# Minibinder mutations against UPF0235 protein EYG25_03725

The site on the archaeal UPF0235 protein EYG25_03725 posed a mixed chemical problem: a large, greasy tryptophan lay in a loop near several positively charged arginines and a stretch of β-strand. An 84-residue helical minibinder had to meet all three. All structures and binding effects described here came from computation, and none was measured.

Target sequence: MAGAALQAIEGGTLLTLRVAPGASRDALGEFNEWRGALAVRVSTPASSGRANRALLKLLERELRLEPGSAELLCGHRSRSKQVRLPLPYDEATNRLAEALR

Starting binder: SLERRRRRALRLVNRVYRRYDDSDPTEAAVLRLLRDAAGDDAELAAFFDRLERLDGDRRYEEFQRVESESFFARIERVAERVLR

Co-folded model of the target and the binder:
């Protein structure tokens, strides 16, 4: 499940996201296995820098990362985003599974 | 391995989806692009036609039924053609 959205890369683990704007609060959603992405809901418009910062903070909180340690690699103006997590693949998988319980 | 090839093929198909995410296309529209790019590869075109008629969970299941590395290679080439 989680493995479809996660890929080991140099410097950590790549997480592929699809962001849905307009939610009442920021939250992780469900995996979409066909799309290979984790859905994430945000309350801020998805194409803004504020929304990107809110997304990274959500991931850092939910995955227990150091603040500022998640990095948006691409999709800055897109609903589809790819984020580097500063974790080995297995650890990223475990923490994401815990967060989605 | 077969599973590694399957995973790579799906990632390339999803790069096509991501390229068009902000255009607000239906998922069917992306599958039609892939079908058209299949050209005269009738087996591959039929495969994309079948996926177009399914929804997300059933598309994934149908994709998982492919057990041919050469078929995944053909999917990859078509996806790369669309991406250029």
């Amino acid at each position: 499940m989680a493995g479809a959205a996660l890929q080991a890369i140099e410097g950590g683990t790549l997480l592929t996201l699809r962001v849905a704007p307009g939610a009442s609060r920021d939250a992780l959603g469900e995996f979409n296995e066909w799309r290979g992405a984790l859905a994430v809901r945000v309350s801020t418009p998805a194409s803004s820098g504020r929304a990107n910062r809110a997304l990274l903070k959500l991931l850092e909180r939910e995955l227990r990362l150091e603040p500022g340690s998640a990095e948006l690699l691409c999709g800055h103006r897109s609903r589809s985003k790819q984020v580097r997590l500063p974790l080995p693949y297995d650890e990223a998988t475990n923490r994401l599974a815990e967060a989605l319980r | 391995s077969l599973e590694r090839r399957r995973r790579r093929a799906l990632r390339l198909v999803n790069r096509v989806y991501r390229r068009y995410d902000d255009s607000d296309p239906t998922e069917a529209a992306v599958l039609r692009l892939l079908r058209d790019a299949a050209g005269d590869d009738a087996e591959l075109a039929a495969f994309f036609d079948r996926l177009e008629r399914l929804d997300g969970d059933r598309r994934y299941e149908e994709f998982q039924r492919v057990e041919s590395e050469s078929f995944f290679a053909r999917i990859e080439r078509v996806a790369e053609r669309v991406l250029r």

Each trial mutated the current lead, initially the starting binder, and was compared with it. Mutations always refer to the binder.

## 1. Asp21Ser + Leu31Gln

Asp21 in helix 1 formed salt bridges with target Arg18 and Arg35 and a hydrogen bond with Ser80, while Leu31 in helix 2 grazed target Trp34. The calculation strongly disfavored the pair, yielding no reliable binding mode. Losing the charge between the arginines was a plausible cause, although a polar residue at 31 may have contributed.

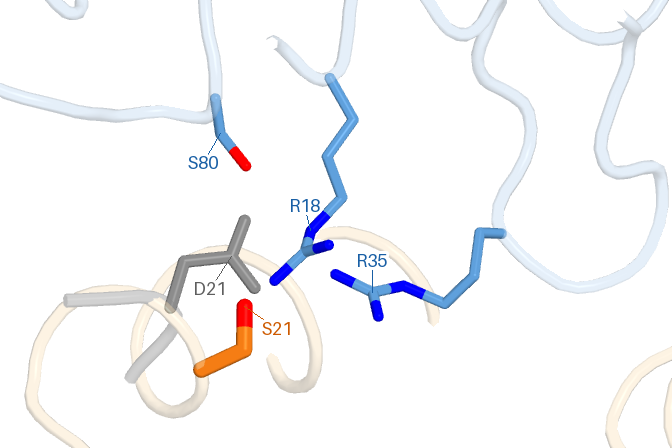
Asp21Ser overlaid on the earlier pose near target Arg18, Arg35 and Ser80, with the old side chain gray, the new one orange and target residues blue. Here and below, any dashes link polar atoms that lie close in one sampled model; the text counts only contacts that most of the models share.

## 2. Asp24Trp + Leu51Glu

Loop residue Asp24 lay just within reach of target Arg79, and Leu51 in helix 3 packed against target Trp34. This combination was heavily disfavored and could not be placed with confidence. A carboxylate in place of nonpolar packing may have been costly, but the bulky new tryptophan was also suspect.

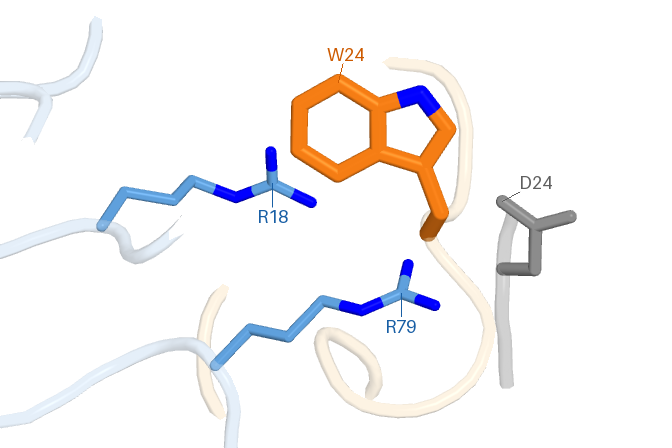
Asp24Trp overlaid on the earlier pose, with target Arg18 and Arg79.

## 3. Leu31Val

Leu31 had only marginal contact with target Trp34. The calculation was indifferent to the change, and the leucine stayed. Valine grazed the ring too, suggesting that either nonpolar side chain sufficed. Elsewhere, binder Glu27 traded its salt bridge with target Arg35 for a hydrogen bond to Asn32, and binder Tyr60 lost its packing on Trp34.

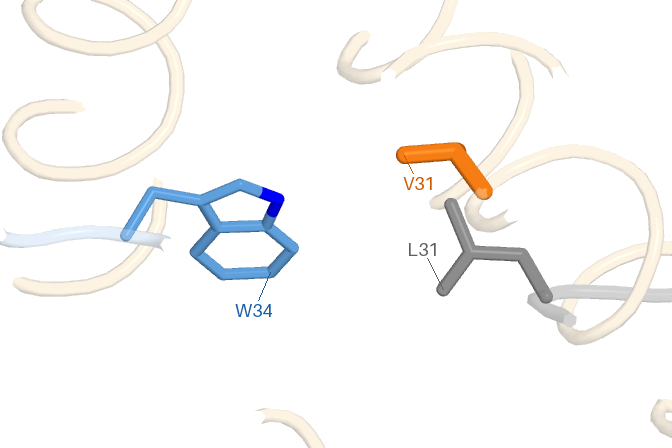
Leu31Val beside target Trp34.

## 4. Val13Ala

Val13 in helix 1 rested against target Trp34. Alanine was disfavored by a wide margin, leaving the complex uncertain. Removing two methyl groups probably left a gap beside the indole ring or loosened the binder's own packing.

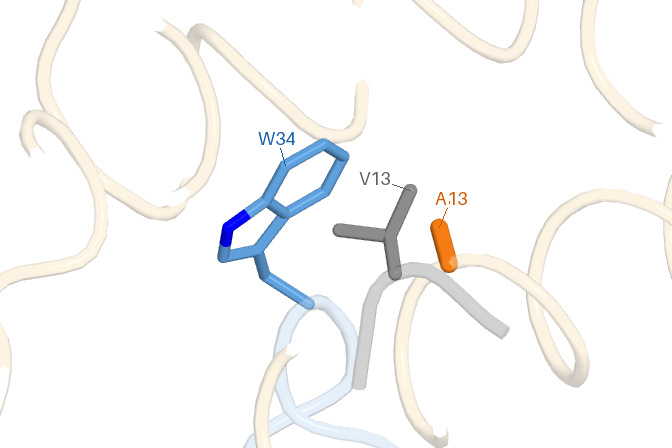
Val13Ala beside target Trp34.

## 5. Arg11Pro + Glu27Lys

Arg11 in helix 1 lay against target Gln7, and Glu27 in helix 2 formed a salt bridge with target Arg35. Together the mutations were strongly disfavored, with no trustworthy pose. Either could have been responsible, since proline interrupts a helix's backbone hydrogen bonds and lysine would repel the arginine.

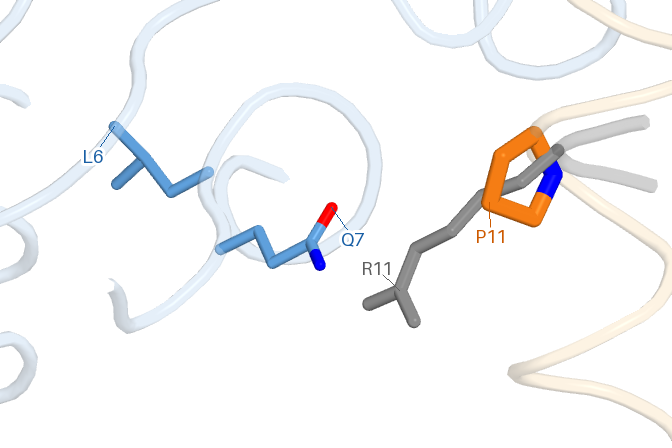
Arg11Pro overlaid on the earlier pose, with target Leu6 and Gln7.

## 6. Leu51Tyr

Leu51 was among the side chains enclosing target Trp34. The calculation sharply disfavored tyrosine and found no dependable arrangement of the chains. Like the glutamate tried earlier, tyrosine brought a polar group to a spot that apparently suited a compact hydrocarbon, and it added bulk as well.

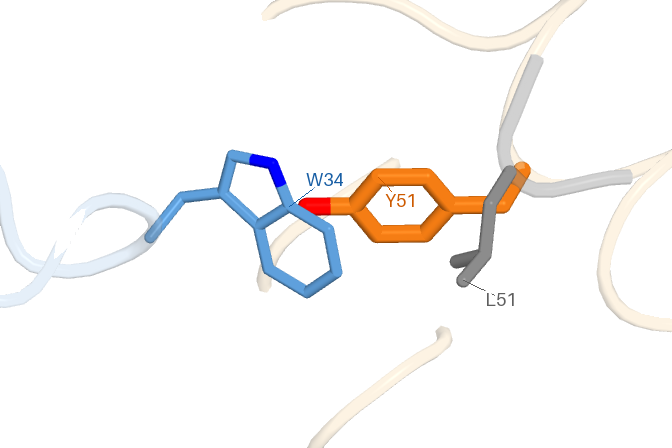
Leu51Tyr overlaid on the earlier pose beside target Trp34.

## 7. Arg59Asn

Arg59 in helix 4 packed against target Trp34. Asparagine was heavily disfavored, and the binding mode became uncertain. Arginine can lay its long chain and flat, charged tip along an aromatic ring, which a short amide presumably could not reproduce.

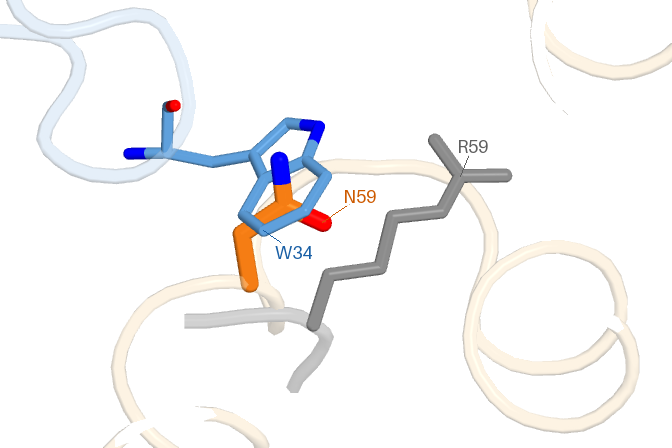
Arg59Asn overlaid on the earlier pose beside target Trp34.

## 8. Asp22Tyr

Asp22, in the loop after helix 1, hydrogen-bonded to target Ser78 and the backbone of Arg79. The calculation strongly disfavored tyrosine, and no convincing pose emerged. A large, rigid ring may have fitted poorly where the two polar loops met.

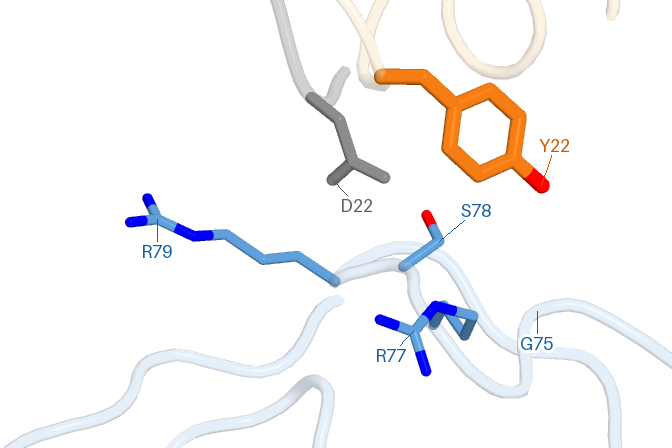
Asp22Tyr with target Gly75, Arg77, Ser78 and Arg79.

## 9. Asp21Arg

Asp21 bridged target Arg18 and Arg35 and also bonded to Ser80. Reversing its charge was disfavored by a large margin and gave no reliable complex. Arginine would face two like charges here. Together with the earlier serine variant, this suggested a need for an acid.

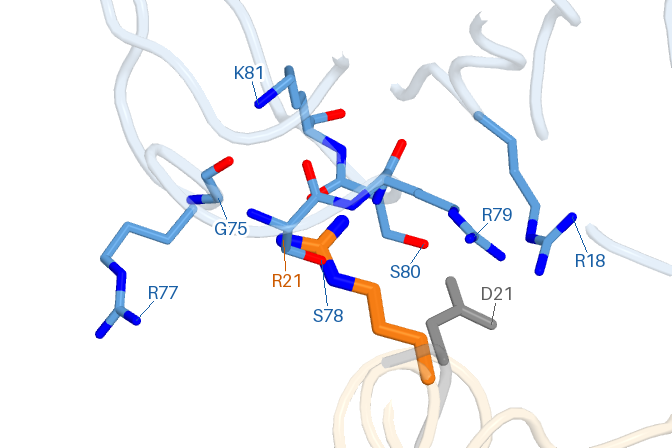
Asp21Arg overlaid on the earlier pose, with target Arg18, Gly75 and Arg77 through Lys81.

## 10. Glu27Gln

Glu27 packed against target Arg35 and paired with its charge. Despite its similar shape, glutamine was strongly disfavored and left the pose in doubt. Negative charge near this basic surface probably mattered. The particular salt bridge was not a full explanation, since trial 3 had lost it without penalty.

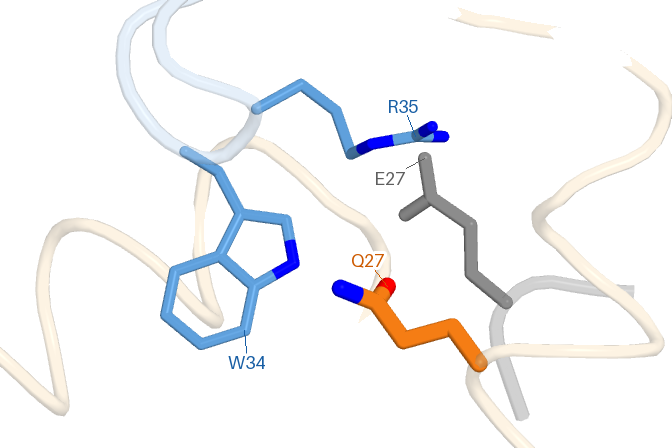
Glu27Gln overlaid on the earlier pose, with target Trp34 and Arg35.

## 11. Tyr17Leu

Tyr17 in helix 1 hydrogen-bonded to target Trp34 and packed against both it and Arg35. Leucine was favored by the calculation, and the variant became the current lead.

Leu17 kept both packing contacts but lost the hydrogen bond. Binder Glu27 now touched and hydrogen-bonded to Trp34, and binder Asn14 gained a hydrogen bond to Arg35, while binder Val13, Leu51 and Phe63 stopped packing on the indole. The smaller side chain may have let the tryptophan settle toward Glu27, whose carboxylate is a good partner for an indole NH.

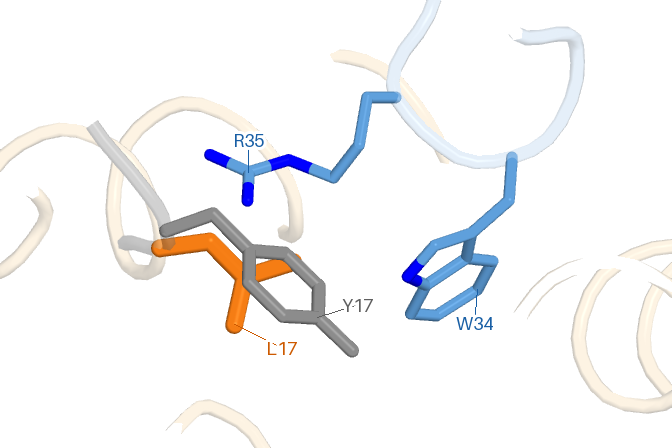
Tyr17Leu with target Trp34 and Arg35.

## 12. Tyr60Phe

Tyr60 in helix 4 lay against target Glu33 and Trp34. Phenylalanine was neither favored nor disfavored, and it was not carried forward. It preserved both contacts, so the hydroxyl appeared dispensable.

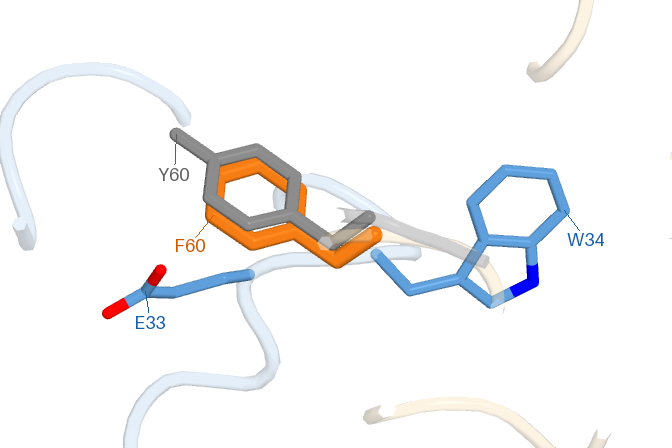
Tyr60Phe with target Glu33 and Trp34.

## 13. Asp22Asn

In the current lead, Asp22 hydrogen-bonded to target Ser78 and the Arg79 backbone, and also formed a salt bridge with Arg79. The calculation rated asparagine about level, so aspartate remained. Asn22 kept only the packing against Ser78. The lost polar contacts apparently added little, perhaps because water competed for them.

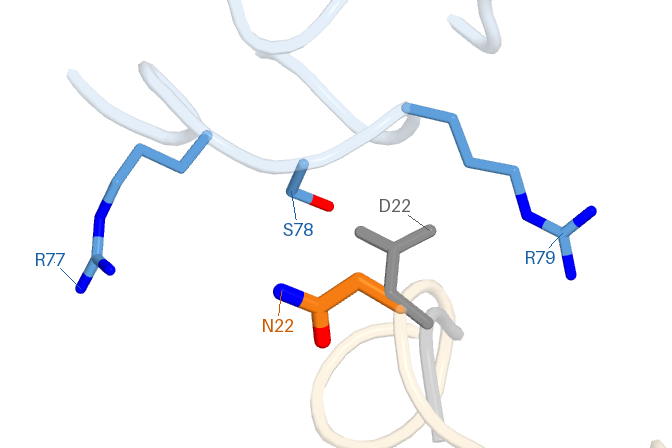
Asp22Asn with target Arg77, Ser78 and Arg79.

## 14. Leu10Tyr + Arg59Leu

Leu10 in helix 1 and Arg59 in helix 4 both pressed on target Trp34. The double mutant was heavily disfavored and had no credible pose. Tyrosine may have crowded the indole, while leucine, like asparagine before it, lacked arginine's reach and charge. The two effects could not be separated.

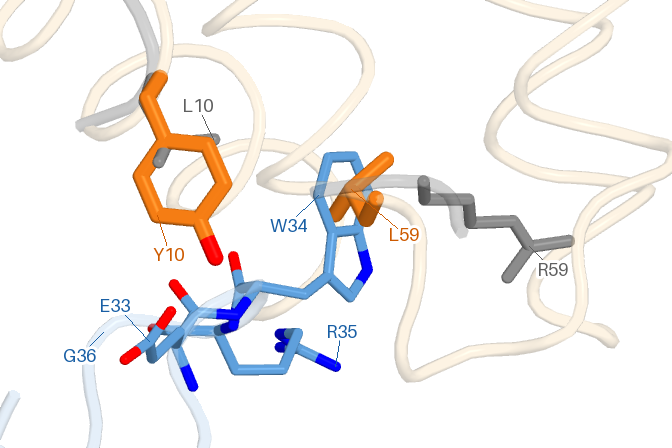
Leu10Tyr + Arg59Leu overlaid on the earlier pose, with target Glu33, Trp34, Arg35 and Gly36.

## 15. Arg11Leu + Tyr60Lys

Arg11 now only brushed target Gln7, whereas Tyr60 packed against target Glu33 and Trp34. The calculation strongly disfavored this pair and could not settle on a complex. Replacing a nonpolar surface beside the indole with a charged chain seemed the likelier cause, though losing Arg11 could not be excluded.

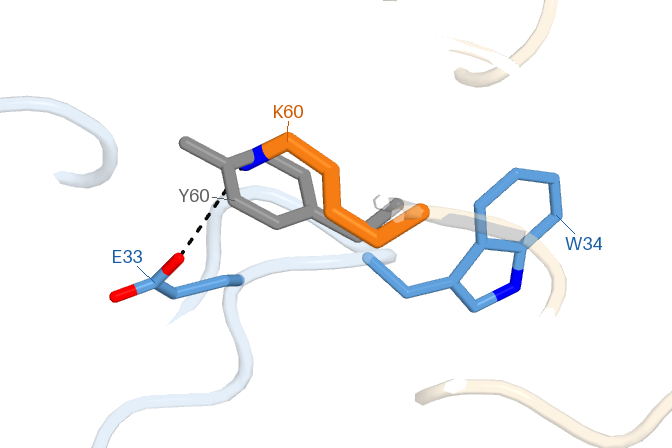
Tyr60Lys with target Glu33 and Trp34.

## 16. Asn14Gln + Pro25Gln

Asn14 in helix 1 hydrogen-bonded to the backbone of target Trp34 and to Arg35, against which it also packed. Loop residue Pro25 had no consistent target contact. The calculation favored the pair, and both mutations entered the current lead.

Gln14 bonded to the backbones of target Glu33 and Trp34 and packed against Trp34 and Arg35, without the hydrogen bond to Arg35. Binder Val13 and Phe63 regained contact with the indole, while Leu31 lost it. The extra methylene may have improved the amide's reach. Gln25 made no lasting target contact, but could have helped by altering the loop.

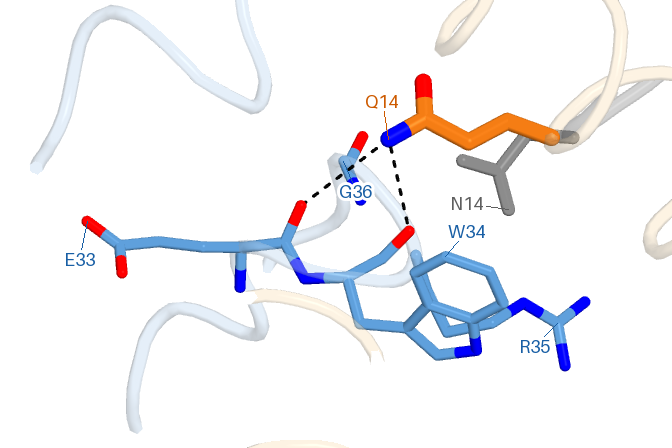
Asn14Gln with target Glu33, Trp34, Arg35 and Gly36.

## 17. Arg18Phe + Asp22Glu

The binder's Arg18, in helix 1, only skimmed target Thr16, Arg35, Ser80 and Gln82. Asp22 packed against and hydrogen-bonded to target Ser78. This variant was favored by the calculation and became the current lead.

Phe18 lay across target Thr16, Cys74, Ser80, Lys81 and Gln82, while Glu22 kept the Ser78 packing and made a backbone hydrogen bond there. Binder Asp21 exchanged a backbone hydrogen bond to target Arg79 for packing and a salt bridge. Covering the strands with a flat ring and removing a positive charge near the target's arginines were plausible benefits, but neither mutation was tested alone.

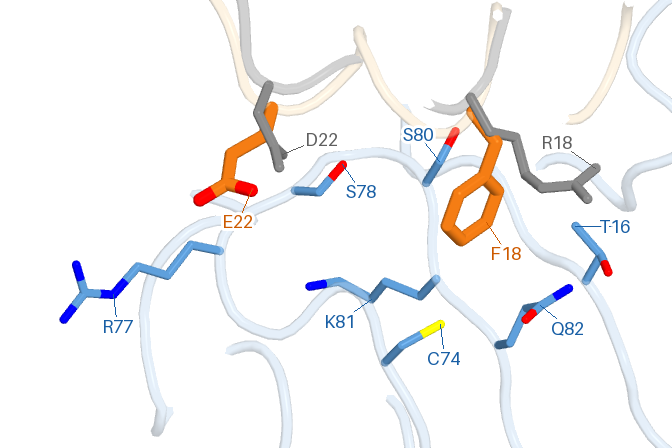
Arg18Phe + Asp22Glu with target Thr16, Cys74, Arg77, Ser78, Ser80, Lys81 and Gln82.

## 18. Gly56Val + Tyr60Val

In helix 4, Gly56 scarcely reached target Trp34, and Tyr60 contacted Glu33 and Trp34. The calculation showed no real preference, so neither mutation was kept. Val56 packed on the indole and Val60 retained both contacts. Binder Leu31 regained packing on Trp34 as Glu27 lost it, and Asp21 recovered its backbone hydrogen bond to target Arg79. Added bulk at 56 may have offset the smaller residue at 60.

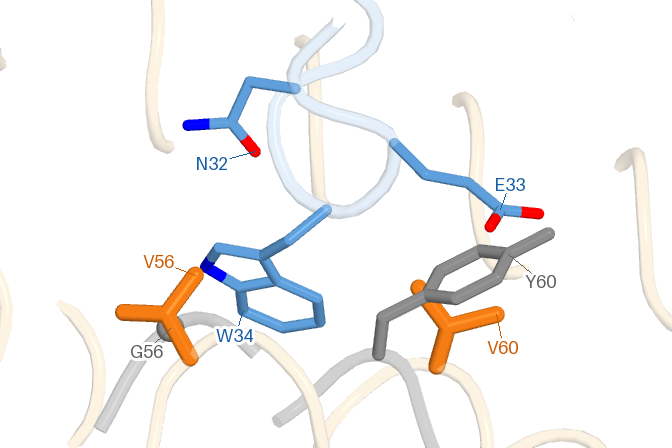
Gly56Val + Tyr60Val with target Asn32, Glu33 and Trp34.

## The resulting design

The best design came from trial 17 and carried Asn14Gln + Tyr17Leu + Arg18Phe + Asp22Glu + Pro25Gln. The calculation favored it greatly over the starting binder and predicted its interface with confidence.

Final binder: SLERRRRRALRLVQRVLFRYDESDQTEAAVLRLLRDAAGDDAELAAFFDRLERLDGDRRYEEFQRVESESFFARIERVAERVLR

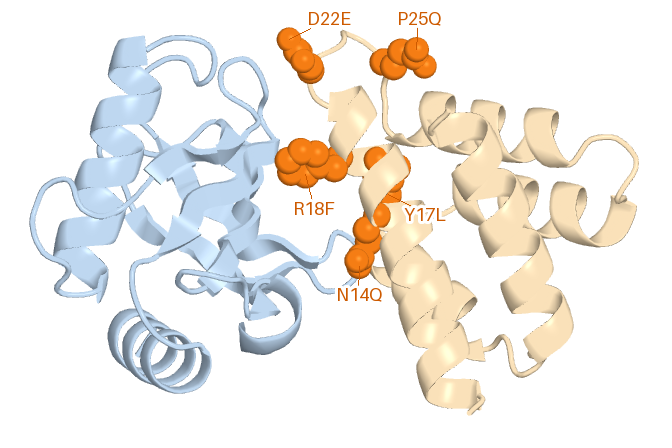
The final complex, with the target pale blue, the binder pale orange and side chains differing from the start as orange spheres.

## What this target wants from a binder

The predictions favored a close-fitting enclosure for target Trp34, built from binder Leu10, Val13, Leu17, Arg59, Tyr60 and Phe63. Leucine was preferred to tyrosine at 17, and position 60 accepted phenylalanine or, alongside Val56, valine. Shrinking Val13, shortening Arg59 or putting a bulky, polar residue at 51 was disfavored.

They also favored acids at binder positions 21 and 27, with Asp21 meeting target Arg18, Arg35 and Arg79, and Glu27 meeting Arg35 and Trp34. Every variant that neutralized or reversed either charge was strongly disfavored. Position 22 accommodated aspartate, asparagine or glutamate, but not tyrosine.

Finally, the favored designs placed a glutamine at 14 against the target loop's backbone and a phenylalanine at 18 across the strands, although each arrived with a second mutation.